# Designing a minibinder for a Bacillaceae cytoplasmic protein

The binder covers an exposed β-strand, neighbouring loops, and the final helix and tail of its target, a cytoplasmic protein from Bacillaceae. Every structure and outcome here is computed, not measured.

Target sequence: MHKMENLLPIGSIVILEGGNIKLMIYGRKQILVTDDDRNGQLFDYLSAPYPEGYVSQEYTYVFNHENIAEVVFKGHIDSEEEEFQKVLQKTTAE

Starting binder, 65 residues: DEREFPGLRVRLKEWDGRWAILEIEFRGRIFKLPFPARSEEELEDLLDNLPEYARKYNFHFILGQ

The predicted pose of the binder on its target:
Amino acid sequence: MHKMENLLPIGSIVILEGGNIKLMIYGRKQILVTDDDRNGQLFDYLSAPYPEGYVSQEYTYVFNHENIAEVVFKGHIDSEEEEFQKVLQKTTAE
Amino acid sequence: DEREFPGLRVRLKEWDGRWAILEIEFRGRIFKLPFPARSEEELEDLLDNLPEYARKYNFHFILGQ
């Protein structure tokens, strides 16, 4: 059930359904601009491979919370993150 | 309070003194997205220069995927 869940904090490391690569979340609620049918879609997460980190735009990955199979590490949460979660809850597309 | 740019229209929906919720019309879709703005001066700069903010700081736009 995902009706009331907050997004994972930045720095979290996850594995997606159907994959085995660890991904580090470094962005949330991001718009993808591309030439394919995903152009203009809003995604819950933007990530880079772990442990390499950001290498180039070609090795970054967008996905939604429902695509996560495993949370390997949950990133740092403090009062600033808790306040930002409220802001993220106001984010919509369409 | 609205700004128009090539391919992008922006309207301020709310601001709490730290976060501005901007309504952005982009490629036929409407988004509500948060941007930091911690003063009236920062808010005006954000609204007047949003495309530069997005490009320079990569807020909410991921190109080339």

Each step changes the parent sequence, meaning the best binder so far. Residues belong to the binder unless assigned to the target.

## Step 1: H60F+Q65V

Problem: His60 pairs its backbone with target Ile31 and hydrogen-bonds to the backbone of target Lys29. Gln65 grazes the target. Is predicted binding improved by H60F+Q65V?

Solution: It appears not; binding worsens, with no reliable placement of the binder. Phenylalanine cannot make histidine's side-chain hydrogen bond, but either change could be responsible.

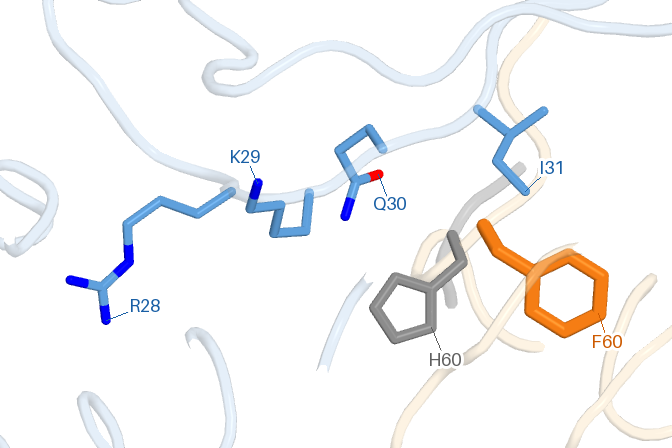
H60F beside target Lys29 and Ile31, with the old side chain gray, the new orange and target residues blue. Here and below, any dashes link polar atoms that lie close in one sampled model; some don't hold up in repeat predictions, and the text doesn't count them.

## Step 2: W19Y+F26K

Problem: Trp19 rests on target Phe84 and Val87, and Phe26 on target Ile31 and Val33. Tag the prediction for W19Y+F26K: better, worse or tie.

Solution: Worse. No convincing complex forms. A smaller ring and a charged side chain probably cover these hydrophobic patches less well.

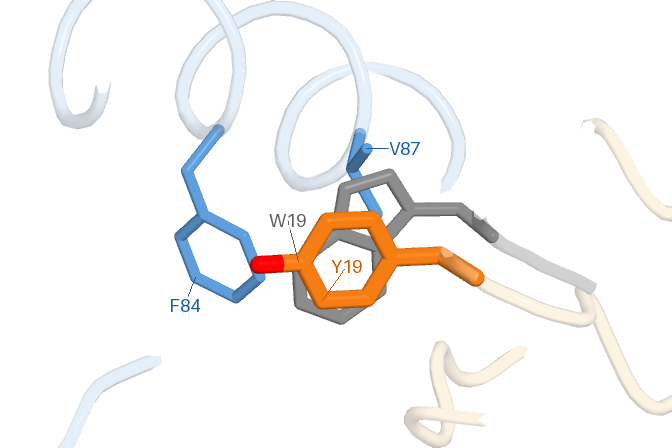
W19Y with target Phe84 and Val87.

## Step 3: I30V+F31L

Problem: Ile30 pairs its backbone with target Glu94, while Phe31 nestles among target Ile31, Leu42 and Ala93. Would you expect I30V+F31L to make a better or a worse binder?

Solution: A worse binder, in the prediction, with uncertain contacts. Both side chains shrink, which may loosen the packing.

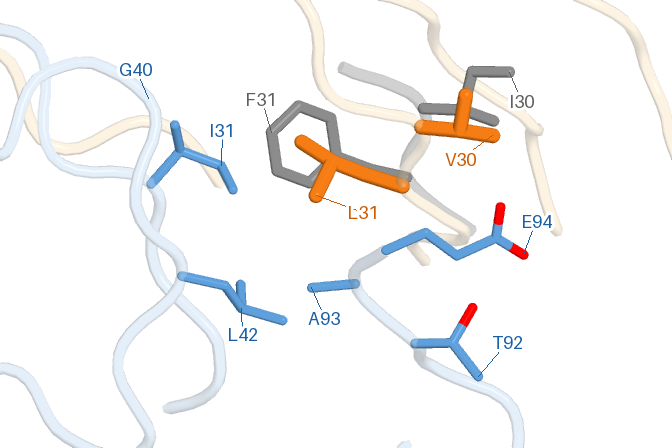
I30V+F31L near target Ile31, Leu42 and Glu94.

## Step 4: R18L

Problem: Arg18 lies in a loop without lasting target contact. Classify R18L by predicted effect: affinity-enhancing, affinity-reducing or neutral.

Solution: Predicted to be affinity-reducing. The binder's placement becomes doubtful, which the contacts do not explain.

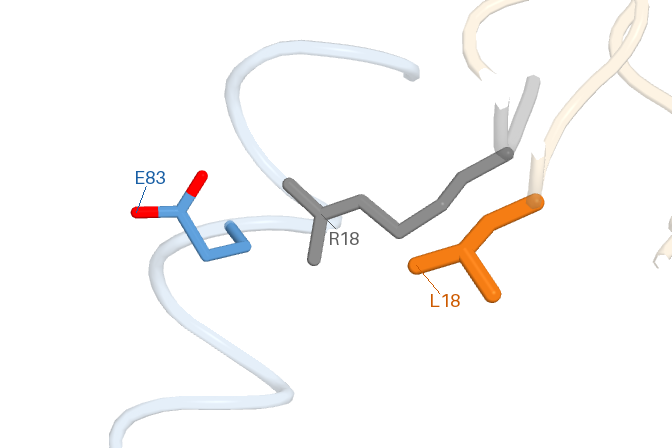
R18L with target Glu83.

## Step 5: K32H+H60N

Problem: Lys32 pairs its backbone with target Thr92, and His60 bonds to target Lys29 and Ile31. Is predicted binding improved by K32H+H60N?

Solution: It appears not; it stays about level, and the parent sequence stands. Both backbone pairings survive. A new hydrogen bond from His32 to target Thr92 may offset the one lost to target Lys29.

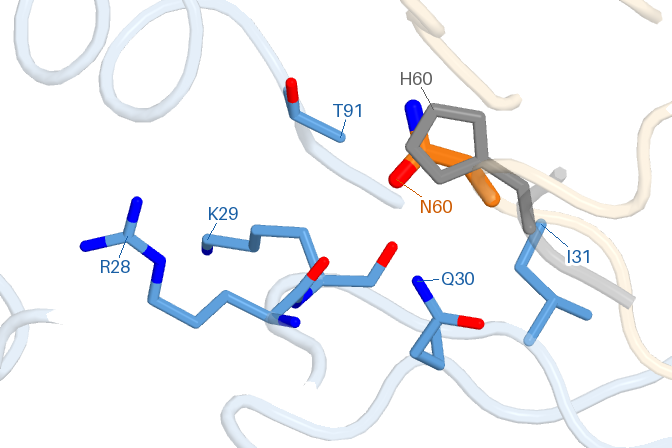
H60N near target Lys29, Gln30 and Ile31.

## Step 6: I62K

Problem: Ile62, in the binder's last strand, lies against target Gln30, Leu32 and Leu46 and pairs with target Ile31 and Val33. Tag the prediction for I62K: better, worse or tie.

Solution: Better. I62K enters the parent sequence. Lys62 reaches target Gln57 and Glu58 and hydrogen-bonds to the backbone of target Thr60. The strand pairing shifts: Asn58 now pairs with target Ile31, Phe59 covers target Ile31 and Val33, and His60 meets target Leu46. Lysine probably favors this shift because it suits the more polar site.

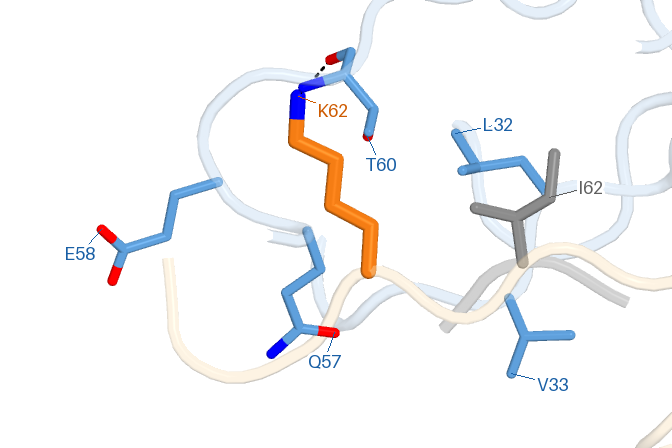
I62K, with the binders superimposed, near target Val33, Gln57, Glu58 and Thr60.

## Step 7: F31V+H60M

Problem: Phe31 touches target Ile31 and Ala93. His60 pairs with the target strand, rests on target Leu46 and hydrogen-bonds to target Thr60. Could you judge whether F31V+H60M makes a better or a worse binder?

Solution: A far worse binder is predicted, with no dependable placement. Valine may leave a gap, and methionine lacks histidine's polar ring.

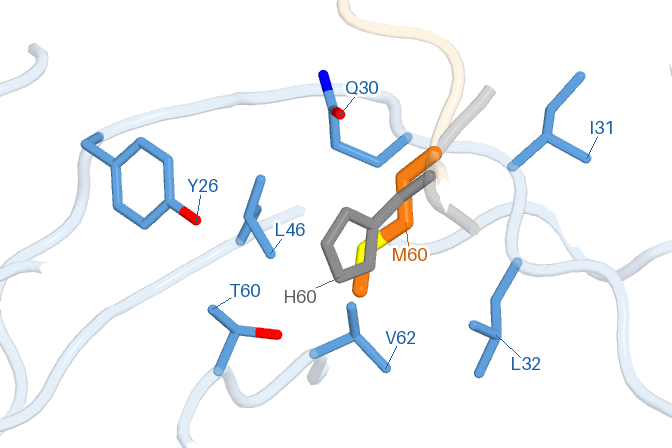
H60M among target Ile31, Leu46 and Thr60.

## Step 8: L33A

Problem: Leu33, in the fourth strand, leans on target Ile31. Is L33A expected to enhance affinity, reduce it or be neutral?

Solution: Predicted affinity falls sharply, and the complex becomes uncertain. This particular parent sequence may rely on leucine to cover target Ile31.

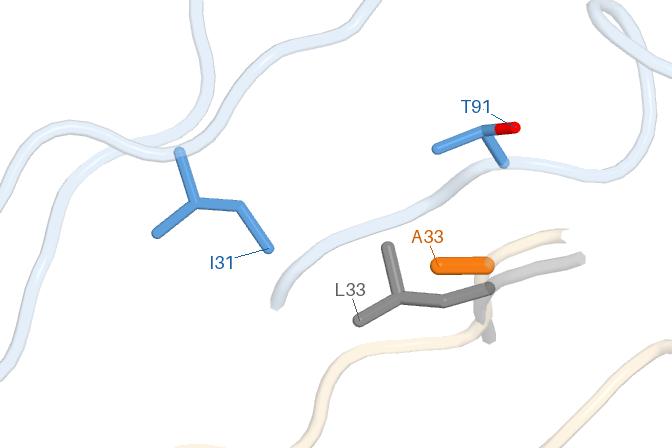
L33A with target Ile31 and Thr91.

## Step 9: F31L+K32N+F59V

Problem: Phe31 and Phe59 both contact target Ile31, and Lys32 pairs with target Thr92. Is predicted binding improved by F31L+K32N+F59V?

Solution: It appears not; binding worsens greatly, with no settled placement. Removing aromatic rings around target Ile31 is a plausible cause, though no change is isolated here.

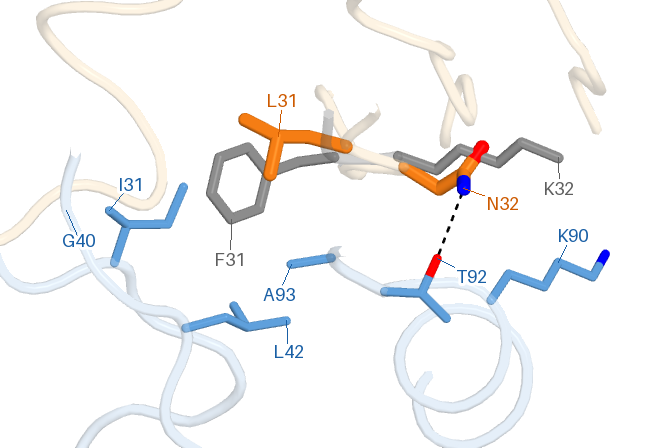
F31L+K32N near target Ile31, Thr92 and Ala93.

## Step 10: K32N

Problem: Lys32 holds target Thr92 through its backbone. Tag the prediction for K32N alone: better, worse or tie.

Solution: Tie. The parent sequence stays. Asn32 keeps the pairing and adds a hydrogen bond to target Thr92 without clear benefit. This points toward the phenylalanine changes as the trouble in step 9.

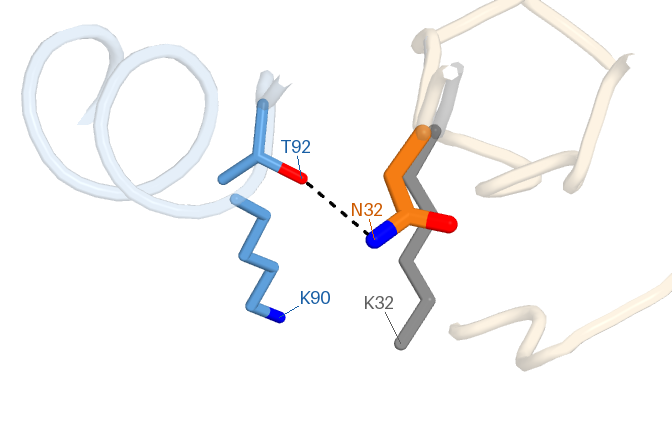
K32N with target Lys90 and Thr92.

## Step 11: F59S+H60M+L63W

Problem: Phe59 covers target Ile31 and Val33, His60 pairs with both, and Leu63 touches target Val33 and Thr34. Would you expect a better or a worse binder from F59S+H60M+L63W?

Solution: A much worse binder is predicted, and its contacts are unreliable. Lost packing, a lost side-chain hydrogen bond and tryptophan's bulk could each disturb the strand.

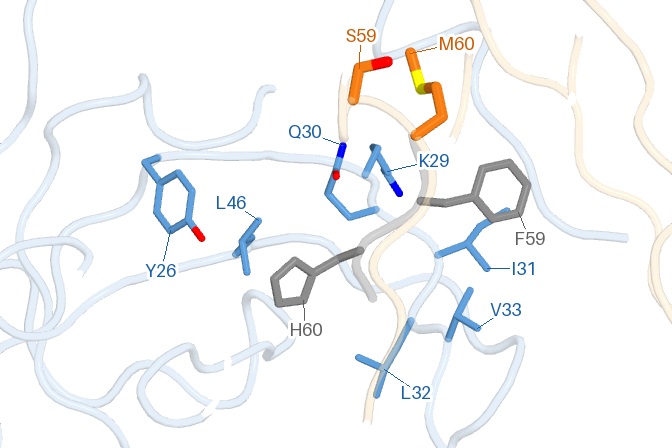
F59S+H60M, overlaid on the parent complex, near target Ile31, Val33 and Leu46.

## Step 12: E23R

Problem: Glu23, in the third strand, has no persistent target contact. Classify E23R by predicted effect: affinity-enhancing, affinity-reducing or neutral.

Solution: Neutral in the prediction, so it is not kept. Arg23 has no steady partner either. Contacts gained at target Arg38 and Asn39 may balance those lost at target Val33 and Thr60.

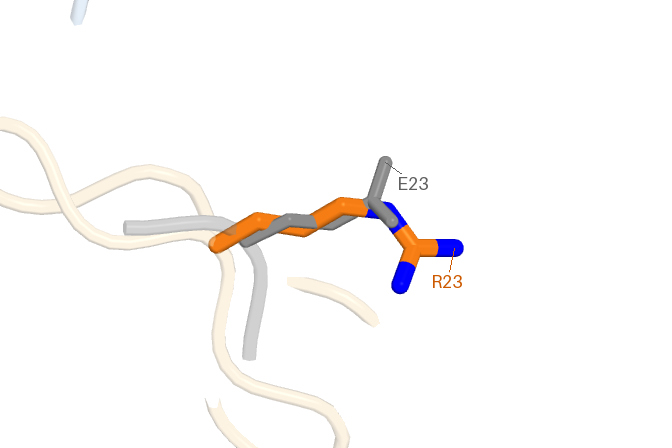
E23R, with no target residue near enough to draw.

## Step 13: E23R+K32N+L63P

Problem: Glu23 lacks a target partner, Lys32 pairs with target Thr92, and loop residue Leu63 touches target Val33 and Thr34. Is predicted binding improved by E23R+K32N+L63P?

Solution: It appears so, and greatly; all three join the parent sequence. Arg23 forms a salt bridge with target Glu94, Asn32 adds its bond to target Thr92, and Pro63 only brushes the target. Proline may stiffen the strand's end while the others secure the target's tail. E23R and K32N each tied alone, so the gain could reflect L63P or the combination.

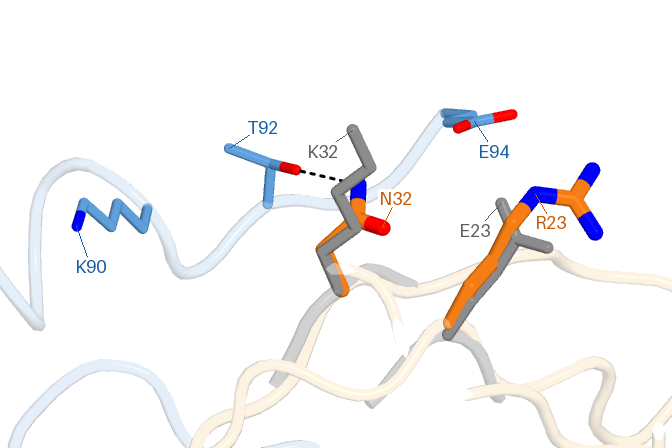
E23R+K32N with target Lys90, Thr92 and Glu94.

## Step 14: R29L

Problem: Arg29 lies against target Gly40 and hydrogen-bonds to its backbone. Tag the prediction for R29L: better, worse or tie.

Solution: Worse. Leu29 touches target Asn39, but its side chain cannot hydrogen-bond, which probably suits this polar, acidic loop poorly.

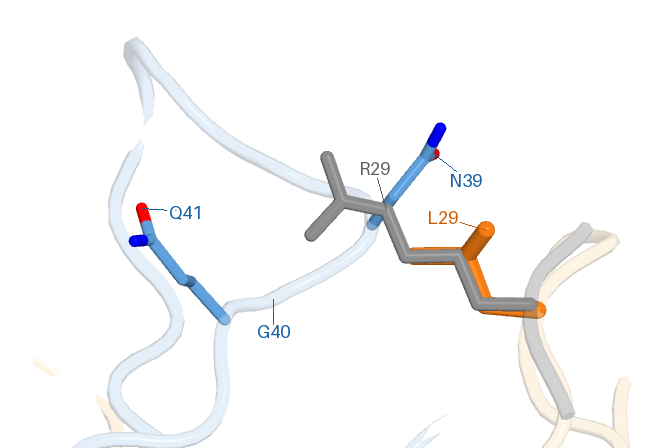
R29L beside target Asn39, Gly40 and Gln41.

## Step 15: R27N+N58L+K62Y

Problem: Arg27 hydrogen-bonds to target Asn39, Asn58 pairs with target Ile31, and Lys62 bonds to target Val33, Thr34 and Thr60. Could you assess whether R27N+N58L+K62Y makes a better or a worse binder?

Solution: A far worse binder is predicted. Asn27 still reaches the target loop, but Leu58 disengages, Tyr62 makes only glancing contact, and His60 loses its pairing with target Val33. The strand seems to peel away.

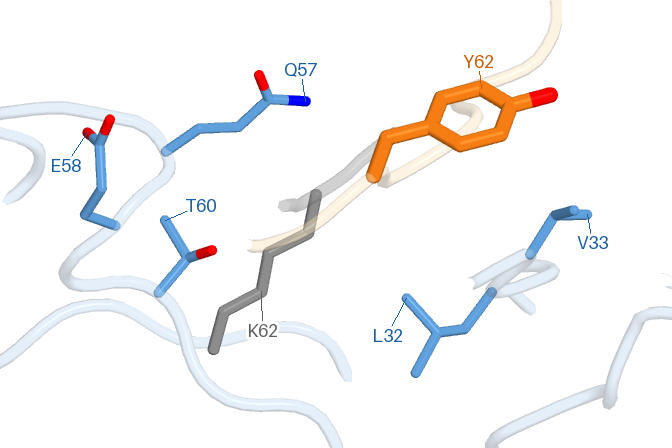
K62Y near target Val33, Gln57 and Thr60.

## Step 16: D1M+L50F

Problem: Neither terminal Asp1 nor helical Leu50 steadily touches the target. Is D1M+L50F expected to enhance affinity, reduce it or be neutral?

Solution: Predicted affinity drops steeply, leaving no trustworthy complex. The contacts offer no explanation, though the binder's own fold may be disturbed.

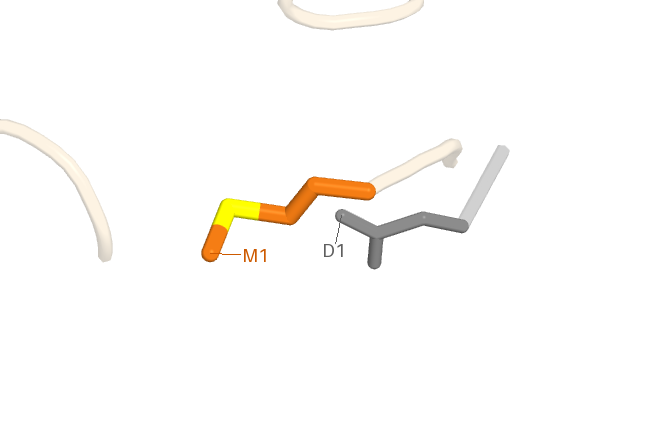
D1M, overlaid on the parent complex, with no target residue near enough to draw.

## Step 17: F59H+P63D

Problem: Phe59 covers target Ile31 and Val33, while Pro63 skims target Thr34 and Asp35. Is predicted binding improved by F59H+P63D?

Solution: It appears not; binding worsens greatly. His59 loses steady contact, Asp63 hardly reaches target Val33, and Asn58 unpairs. Histidine may be too polar for this patch, and aspartate may be repelled by the acidic target loop.

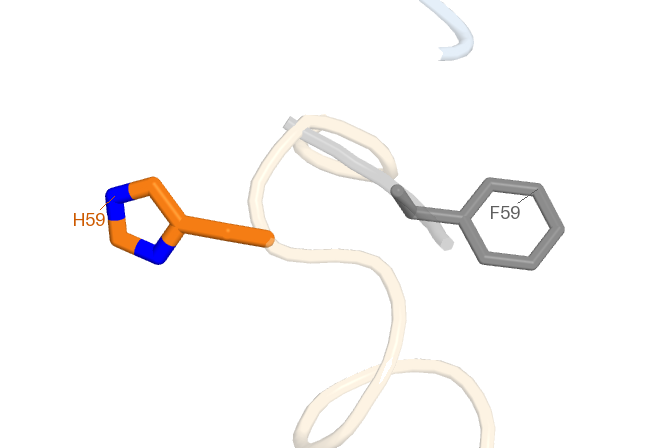
F59H, with the binders superimposed and no target residue near enough to draw.

## Step 18: L8I+L33A

Problem: Leu8, in the second strand, has no lasting target contact, and Leu33 leans on target Ile31. Tag the prediction for L8I+L33A: better, worse or tie.

Solution: Better. Both changes are kept. Ala33 only grazes target Thr91, while Phe31 gains contact with target Gly40 and the Arg27 backbone bonds to target Asn39. L33A was very harmful in step 8, so L8I or the changes from step 13 may let the binder settle without that leucine.

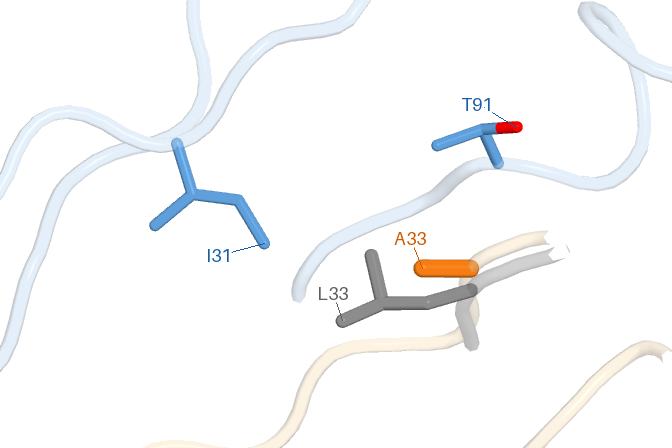
L33A beside target Ile31 and Thr91.

## The resulting binder

The best design carries L8I+E23R+K32N+L33A+I62K+L63P and is predicted to bind far better than the start, with a well-defined modelled interface.

Final sequence: DEREFPGIRVRLKEWDGRWAILRIEFRGRIFNAPFPARSEEELEDLLDNLPEYARKYNFHFKPGQ

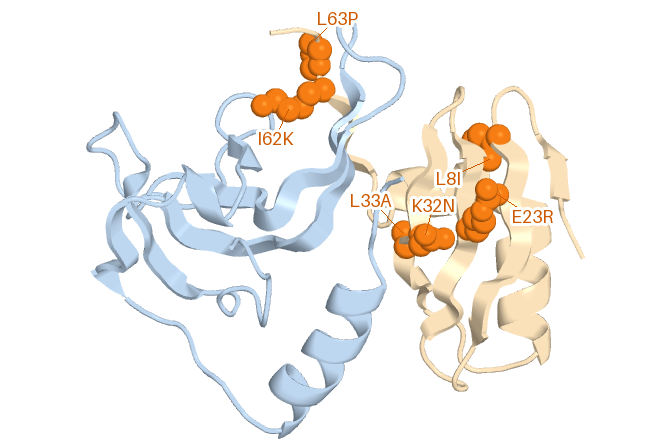
The final complex, with the target pale blue, the binder pale orange and changed side chains as orange spheres.

## What this target wants

The predictions favor backbone pairing at two sites: Asn58, His60 and Lys62 along target Ile31 and Val33, and Ile30 and Asn32 along target Glu94 and Thr92. Position 62 does better with lysine than isoleucine, while position 32 accepts several polar side chains. Arg23, Asn32 and Pro63 help as a set.

They also favor aromatic cover, with Phe26, Phe31 and Phe59 around target Ile31 and Val33, and Trp19 on target Phe84 and Val87. At the rim, Arg29 suits the acidic loop, forming a final salt bridge with target Asp37, as Glu14 does with target Lys90.

They disfavor leucine at 29 and combinations that shrink those aromatics, make them polar, or put hydrophobic side chains at 58 or 60. Alanine at 33 depends on its sequence context, and even positions without target contacts cannot be assumed safe to change.